Computed optimization of an antibody Fv against Immunity protein 53

The target was Immunity protein 53 from Flavobacteriales, possibly one domain of it, with this sequence: MLKWFEEWFYNQCNEDWEHGYGIKIETIDNPGWEITIDLENTKINLEKIDWILIGDYENSWVGYKIEEKKFNGACSPKNLNILIQIFKEINDFGLVDVSKISSLLK
The binder was an antibody Fv, a heavy-chain and a light-chain variable domain, and it began as: VH: EVKLVESGGGLVQPGGSLSLSCAASGFDFDSYPMTWVRQPPGKALEWLALILMKKFNYTTEYSASVKGRFTISRDNSQSILYLQMNALRAEDSATYYCTRFGTVEPSLAYWGQGTTLTVSS VL: DIQMTQSPASLSVSVGETVTITCRATKNEDIVVAWYQQKQGRSPQLLVYADDQLFDGVPSRFSGSGSGTQFSLRINSLQSEDFGNYYCQHFLHLRFTFGGGTKLEIK

The two are predicted to dock like this:
Amino acid sequence: MLKWFEEWFYNQCNEDWEHGYGIKIETIDNPGWEITIDLENTKINLEKIDWILIGDYENSWVGYKIEEKKFNGACSPKNLNILIQIFKEINDFGLVDVSKISSLLK
Amino acid sequence: EVKLVESGGGLVQPGGSLSLSCAASGFDFDSYPMTWVRQPPGKALEWLALILMKKFNYTTEYSASVKGRFTISRDNSQSILYLQMNALRAEDSATYYCTRFGTVEPSLAYWGQGTTLTVSS
Amino acid sequence: DIQMTQSPASLSVSVGETVTITCRATKNEDIVVAWYQQKQGRSPQLLVYADDQLFDGVPSRFSGSGSGTQFSLRINSLQSEDFGNYYCQHFLHLRFTFGGGTKLEIK
């Protein structure tokens, strides 16, 4: 999954996008991870998506939204790879295979 | 306002063919996956087919019950979804619904009123 | 594909009661569920998606719950307009699967 994410970032690099936009990955206080991905001038052109949670905040979870041309995702500590997979599915299919994601949560 | 209107249902003999249409309005048609769902009289809902957008090469998927007999397609310039049905059987008698996804979430947020197909000799 | 067992198949209740309809995956694999209402002679309408998210315009007396392989739709303070058929559904590998339905009738 990380190789896919590296390659996706490389494919956005056009001497312009990588200087004004990018990807941010950080830890959060839940505990867990948060990813913010700028979608401006990428191939991803989707309407606003209100926060969608898969799983349970008290145990194992992943969530995402799209707002103002940004993908914002968060997850519990062991699910960073699954959060990246959600982004990959949006990029590749324009939809999220939600039952598959739920079955993969750790 | 999202609007979906199915047409083309009717009476067909076993082994016959029929094409259904769904006219879509009120949204950017090529921005959403589209599906067909049917319901035999007095029975449960059954999903039939899905088609993705142009940028995903119009990828399709079918239920096992109709694969090889039914073909889903779309005309984005006219905002019309199609279902070509061949080798029709009595068990294909149902109301057929055109549906649209809500967002990237694969839930069926919008439904047409349906068109009825009867297959009988 | 993962089939779903929906129960009860039918339920006869009075206005004002609270009802619970269940949906269970037939395999021991986790799923994500949506719920639909279909009144007689009408098209289905989305009630709940992603297990517990109310679709726009759905009254708050409807709620979804559950995780893993078992899910419930709860209707609090049932109204006369709530009678009809209810279906659960999940999506996996580009395929939709519906439950067999629950008919909710006036007692």

Everything described here, structures and outcomes alike, came from computer prediction; no binding was measured. Residues are numbered sequentially along each chain, not by an antibody scheme.

The site on the target combined a loop from K43 to I49, strand residue I52, a helical stretch from I90 to F93, a loop from G94 to D97, and a further helix running from V98 to S103. It offered nonpolar side chains (I49, I52, F93, L95, V96, V98) beside polar and charged ones (N45, E47, D97, K100, S102, S103). The starting pose was too uncertain for its contacts to be read.

The first mutant carried two replacements, F to W at position 56 in heavy-chain CDR-H2 and F to K at position 91 in light-chain CDR-L3. It underperformed the parent sequence in silico, so neither was kept. The first exchanged one aromatic ring for a larger one, and the second exchanged an aromatic ring for a positive charge. With no reliable pose before or after, the contacts could not explain the result or divide the blame.

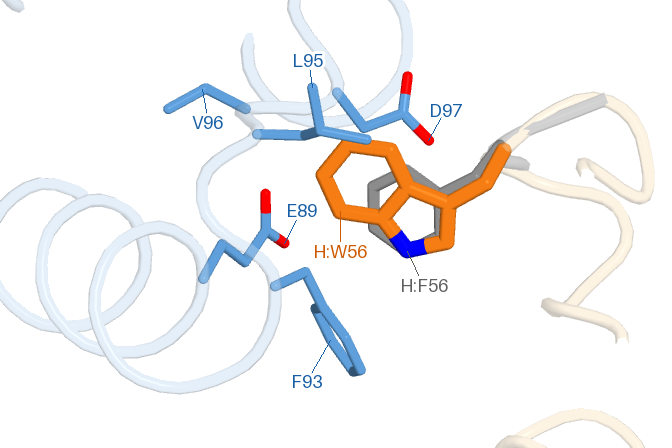
Heavy-chain F56W, with the old side chain in gray, the new one in orange and target residues E89, F93, L95, V96 and D97 in blue. In every panel, a dashed line is a polar contact in that particular model; some don't hold up in repeat predictions, and the text doesn't count them.

Next came L to Y at light-chain position 92, also in CDR-L3. Predicted affinity was lower, and the parent sequence stayed as it was. Tyrosine is bulkier than leucine and brings a hydroxyl group, but neither pose was dependable enough to show what that changed.

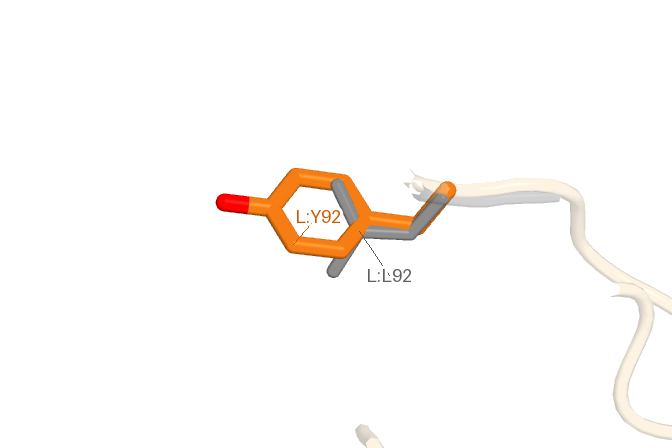
Light-chain L92Y, with no target residue close enough to be drawn.

In the following mutant, K became Q at heavy-chain position 55 in CDR-H2. This replacement was predicted to boost binding, and it was carried forward. The lysine's contacts had been unreadable; the glutamine made slight contact with the target's K43. Removing a positive charge near a target lysine probably eased repulsion.

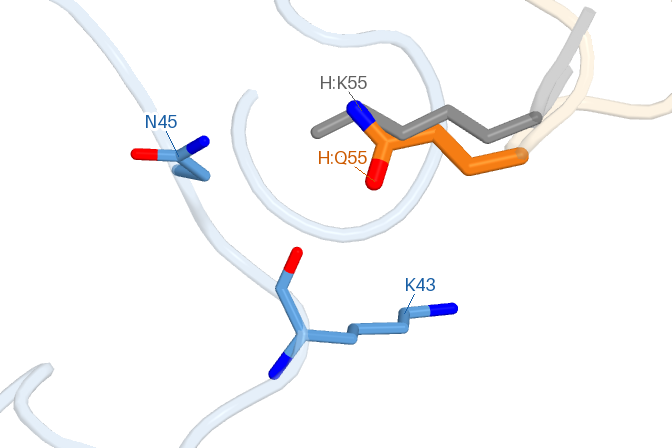
Heavy-chain K55Q near target residues K43 and N45.

The next mutant paired G to D at heavy-chain position 102, in CDR-H3, with D to F at light-chain position 30, in CDR-L1. The pair was predicted to destabilize the complex strongly and was dropped. G102 had made no steady contact, whereas D30 had rested against S102 and S103. The new pose was unreliable. A large nonpolar ring probably suits two serines poorly, though the added aspartate may have contributed.

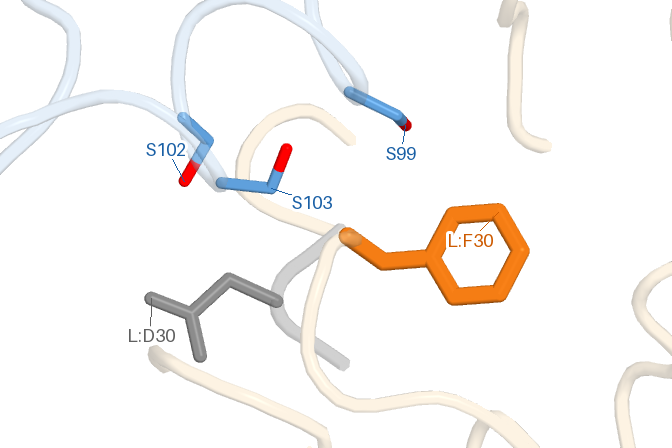
Light-chain D30F near target residues S99, S102 and S103.

Three replacements were then made together: P to Q at heavy-chain position 106 in CDR-H3, E to I at light-chain position 29 in CDR-L1, and H to N at light-chain position 93 in CDR-L3. The mutant outperformed the parent sequence in silico, and all three were retained. P106 had lain against V96 and V98; the Q106 side chain kept its contact with V98 and hydrogen-bonded to the backbone of both valines. I29 reached S103, which E29 had not steadily touched. At position 93 the binder's backbone hydrogen bond to D97 was present before and after. Elsewhere, Q55 now hydrogen-bonded to the backbone of N45, F56 met L46, and T103 moved from I49 to L95, while Y32 lost a hydrogen bond to E47 and F101 left L95. The polar glutamine's new bonds may have helped, but this mutant alone could not apportion the credit.

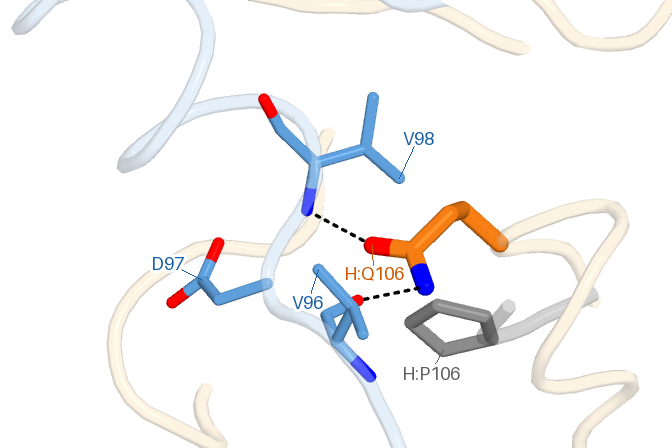
Heavy-chain P106Q near target residues V96, D97 and V98.

Another triple mutant changed L to F at position 52 and F to Y at position 56, both in heavy-chain CDR-H2, and V to E at light-chain position 32 in CDR-L1. Predicted affinity was far lower, and the parent sequence was kept. In the parent, L52 sat against F93, and F56 touched L46, N91, D92, F93 and G94. V32 met V98 and used its backbone to hydrogen-bond to S99. None of these contacts could be confirmed afterward. Putting a negative charge beside V98 was a likely cost, but the three effects could not be separated.

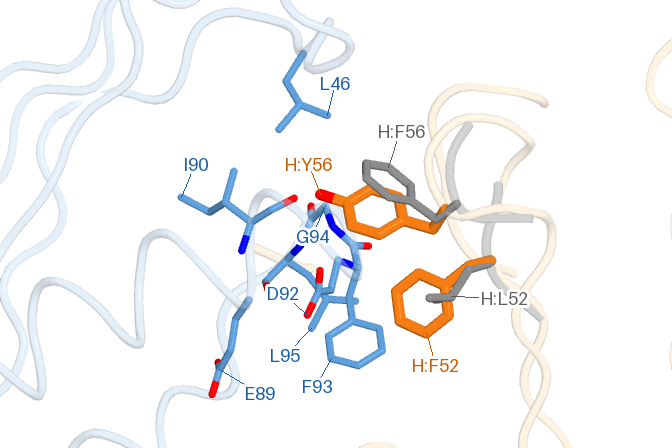
Heavy-chain L52F and F56Y near target residues L46, E89, I90, D92, F93, G94 and L95.

A single replacement followed, T to N at heavy-chain position 103 in CDR-H3. It was predicted to diminish binding severely and was not adopted. T103 had rested on L95, and the mutant gave no dependable pose. Asparagine is more polar and lacks threonine's methyl group, so it was probably a poorer neighbor for leucine.

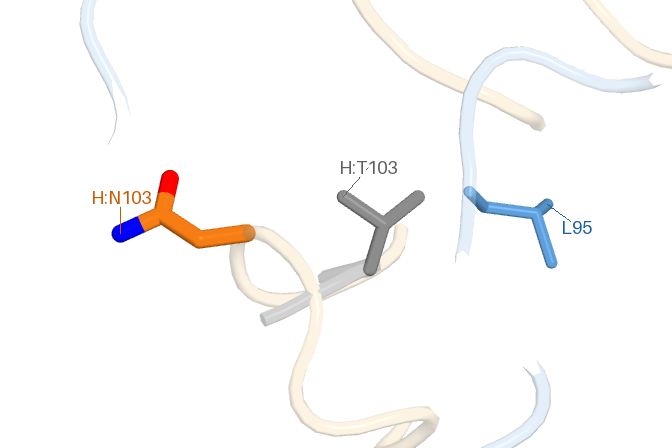
Heavy-chain T103N near target residue L95.

The next mutant joined Q to S at heavy-chain position 55 with N to H at light-chain position 93. It underperformed by a wide margin in silico, leaving the parent sequence in place. Q55 had contacted N45 and hydrogen-bonded to its backbone, while N93 had bonded to D97 through its own backbone. Neither interaction could be traced in the mutant's uncertain pose. Serine is shorter than glutamine and may not have reached N45, but the histidine could equally have been responsible.

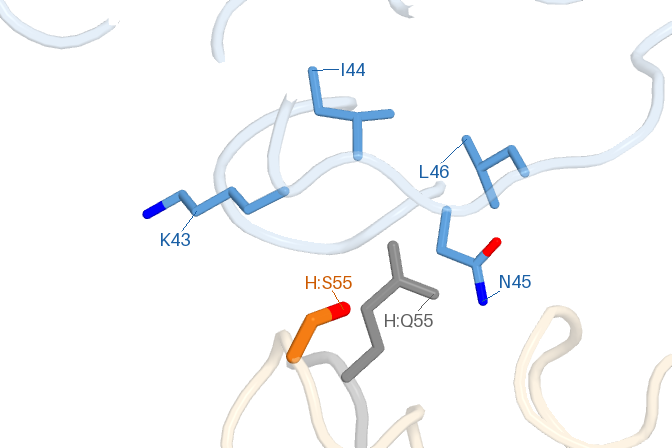
Heavy-chain Q55S near target residues K43, I44, N45 and L46.

At light-chain position 94, in CDR-L3, L was changed to V. The complex was predicted to be much less stable, and leucine stayed. L94 had lain against F93 and L95; V94 lost both and only grazed D97. Valine's shorter side chain probably left that nonpolar pair less well covered.

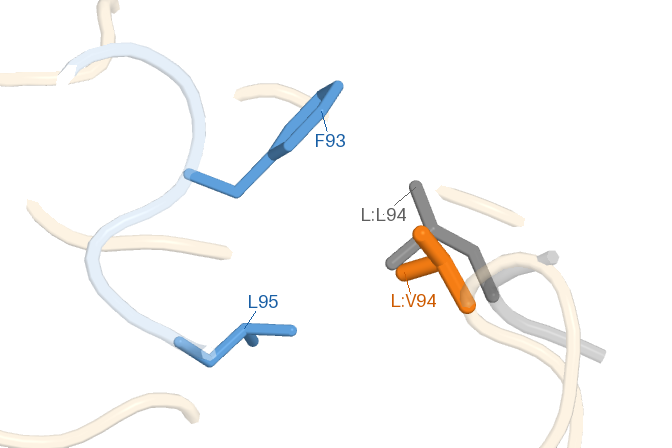
Light-chain L94V near target residues F93 and L95.

N to H at light-chain position 93 was then tested by itself. Predicted affinity fell sharply, and asparagine was kept. This isolated the histidine as harmful in this parent, and implied that asparagine had contributed to the earlier triple mutant. The contacts did not say why: the backbone hydrogen bond to D97 persisted, Y32 regained its bond to E47, and F101 returned to L95.

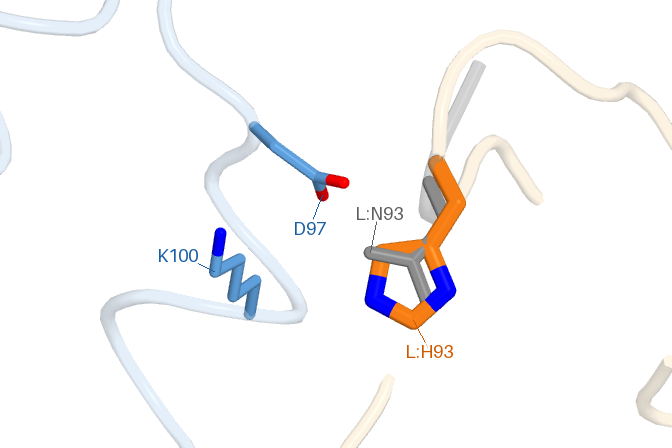
Light-chain N93H near target residues D97 and K100.

F to R at light-chain position 91 came next, again alone. This mutant was predicted to weaken binding greatly, and it was set aside. F91 had rested on L95. R91 kept that contact, hydrogen-bonded to the backbone of V96 through its side chain, and bonded to S99 through its own backbone. Yet T103 lost L95, and V104 left I52 for K48 and D50. Trading an aromatic ring for a charged chain beside L95 probably cost more than the new bonds returned.

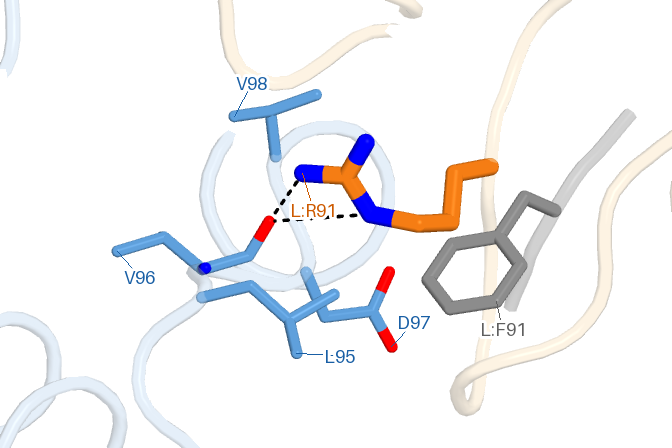
Light-chain F91R near target residues L95, V96, D97 and V98.

A further mutant combined P to V at heavy-chain position 33, in CDR-H1, with L to I at position 92 and N to P at position 93 of the light-chain. It was predicted to destabilize the complex markedly, and nothing was carried forward. P33 had no steady contact; L92 had touched S99 and K100, and N93 had its backbone bond to D97. The new pose was unreliable. Proline's rigid ring may have disturbed the backbone at position 93, but the other changes were not ruled out.

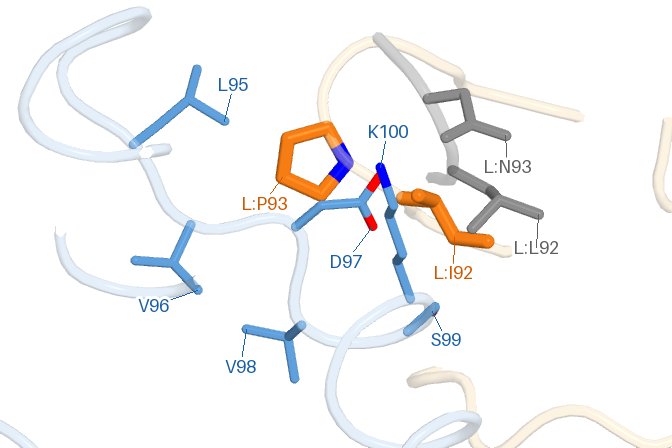
Light-chain L92I and N93P near target residues L95, V96, D97, V98, S99 and K100.

F to M at heavy-chain position 56 was then paired with I to H at light-chain position 31, in CDR-L1. The mutant fell far short of the parent sequence in silico and was rejected. F56 had spanned L46, N91, D92, F93 and G94, whereas I31 had only a marginal contact with S99. With no trustworthy new pose, the loss of F56's broad contact was the likelier cause, though not an isolated one.

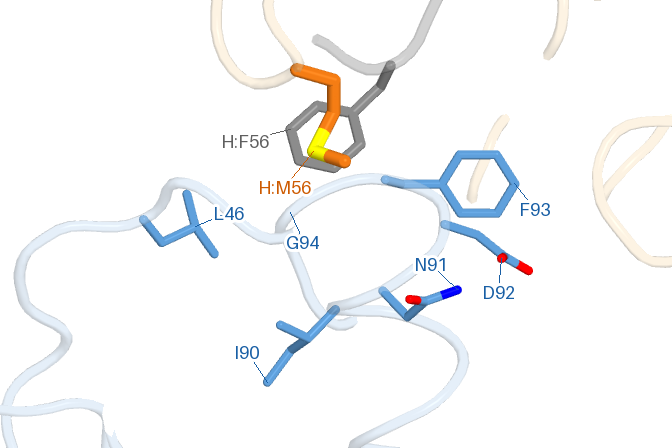
Heavy-chain F56M near target residues L46, I90, N91, D92, F93 and G94.

The next pair was S to L at heavy-chain position 31, in CDR-H1, and D to N at light-chain position 30, in CDR-L1. Predicted affinity was higher, and both replacements entered the parent sequence. S31 had made marginal contact with E47, and L31 settled against it. D30 had been only loosely near S99, S102 and S103; the N30 side chain hydrogen-bonded to both the side chain and backbone of S102, and its backbone bonded to S103. Y32 also regained its hydrogen bond to E47, and D28 no longer placed a like charge near that glutamate. The neutral amide probably suited the serines, but the two replacements shared the credit.

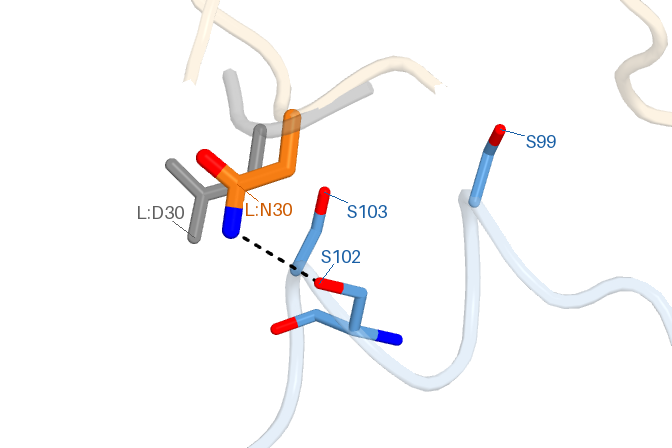
Light-chain D30N near target residues S99, S102 and S103.

Three changes followed: L to G at position 31 and V to W at position 104 in the heavy-chain, and L to H at position 92 in the light-chain. Binding was predicted to be much weaker, and the parent sequence stood. G31, without a side chain, lost E47. W104 kept V104's contacts with I49 and I52 and added D50, while H92 kept S99 and K100 and gained a hydrogen bond to D97. T103, however, lost L95. The missing leucine at position 31 may have contributed, but no single cause was isolated.

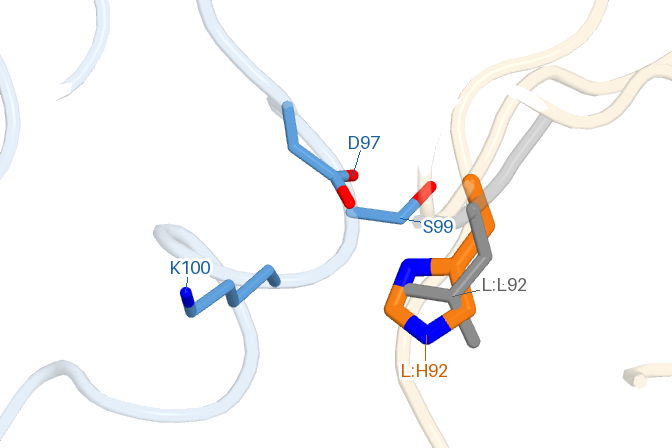
Light-chain L92H near target residues D97, S99 and K100.

Finally, L to E at position 92 and L to F at position 94 were combined in the light-chain. The mutant was predicted to bind far less well, so both leucines remained. E92 kept S99 but lost K100, while F94 still lay against F93 and L95. N30 lost its hydrogen bond to the backbone of S102 and its backbone bond to S103, and F56 left N91. Replacing a nonpolar side chain with a charged one at position 92 was a plausible cost, but phenylalanine was not cleared.

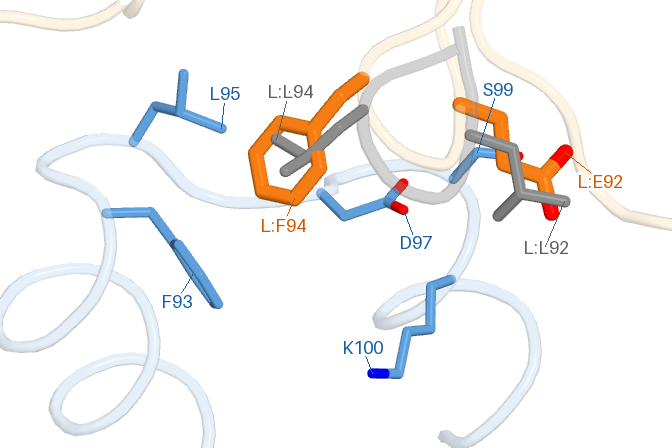
Light-chain L92E and L94F near target residues F93, L95, D97, S99 and K100.

The best design was therefore the parent sequence carrying heavy-chain S31L, K55Q and P106Q with light-chain E29I, D30N and H93N. It was predicted to bind far better than the start, with moderate confidence in its interface: VH: EVKLVESGGGLVQPGGSLSLSCAASGFDFDLYPMTWVRQPPGKALEWLALILMKQFNYTTEYSASVKGRFTISRDNSQSILYLQMNALRAEDSATYYCTRFGTVEQSLAYWGQGTTLTVSS VL: DIQMTQSPASLSVSVGETVTITCRATKNINIVVAWYQQKQGRSPQLLVYADDQLFDGVPSRFSGSGSGTQFSLRINSLQSEDFGNYYCQHFLNLRFTFGGGTKLEIK

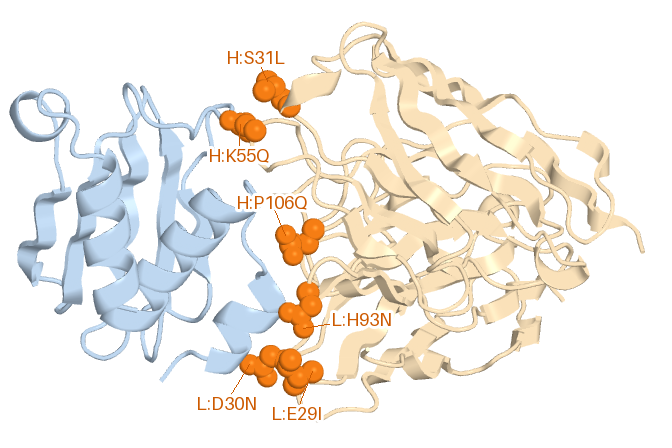
The whole final complex, with the target in pale blue, the binder in pale orange and the side chains that differ from the start as orange spheres.

Overall, the predictions favor nonpolar side chains over the target's nonpolar center. Heavy-chain L52 and F56 and light-chain L94 meet F93, light-chain F91 and L94 meet L95, and heavy-chain V104 covers I49 and I52. Light-chain valine at 94 and arginine at 91 each did badly alone. At heavy-chain position 56, W, Y and M all failed, but always in company. Heavy-chain T103 suits L95, and asparagine there is best avoided.

Around that center, neutral polar groups are favored: heavy-chain Q55 at N45, heavy-chain Q106 at V96, and light-chain N30 at S102 and S103. Only the move away from lysine at 55 was tested alone. Light-chain L92 is best left as leucine: tyrosine hurt by itself in the starting design, and I, H and E failed in combinations. Light-chain N93 is preferred to histidine, for reasons the contacts leave open. Heavy-chain L31 and light-chain I29 are supported only as parts of successful groups. Added contacts alone are a poor guide, since several mutants gained them and were still predicted to bind worse.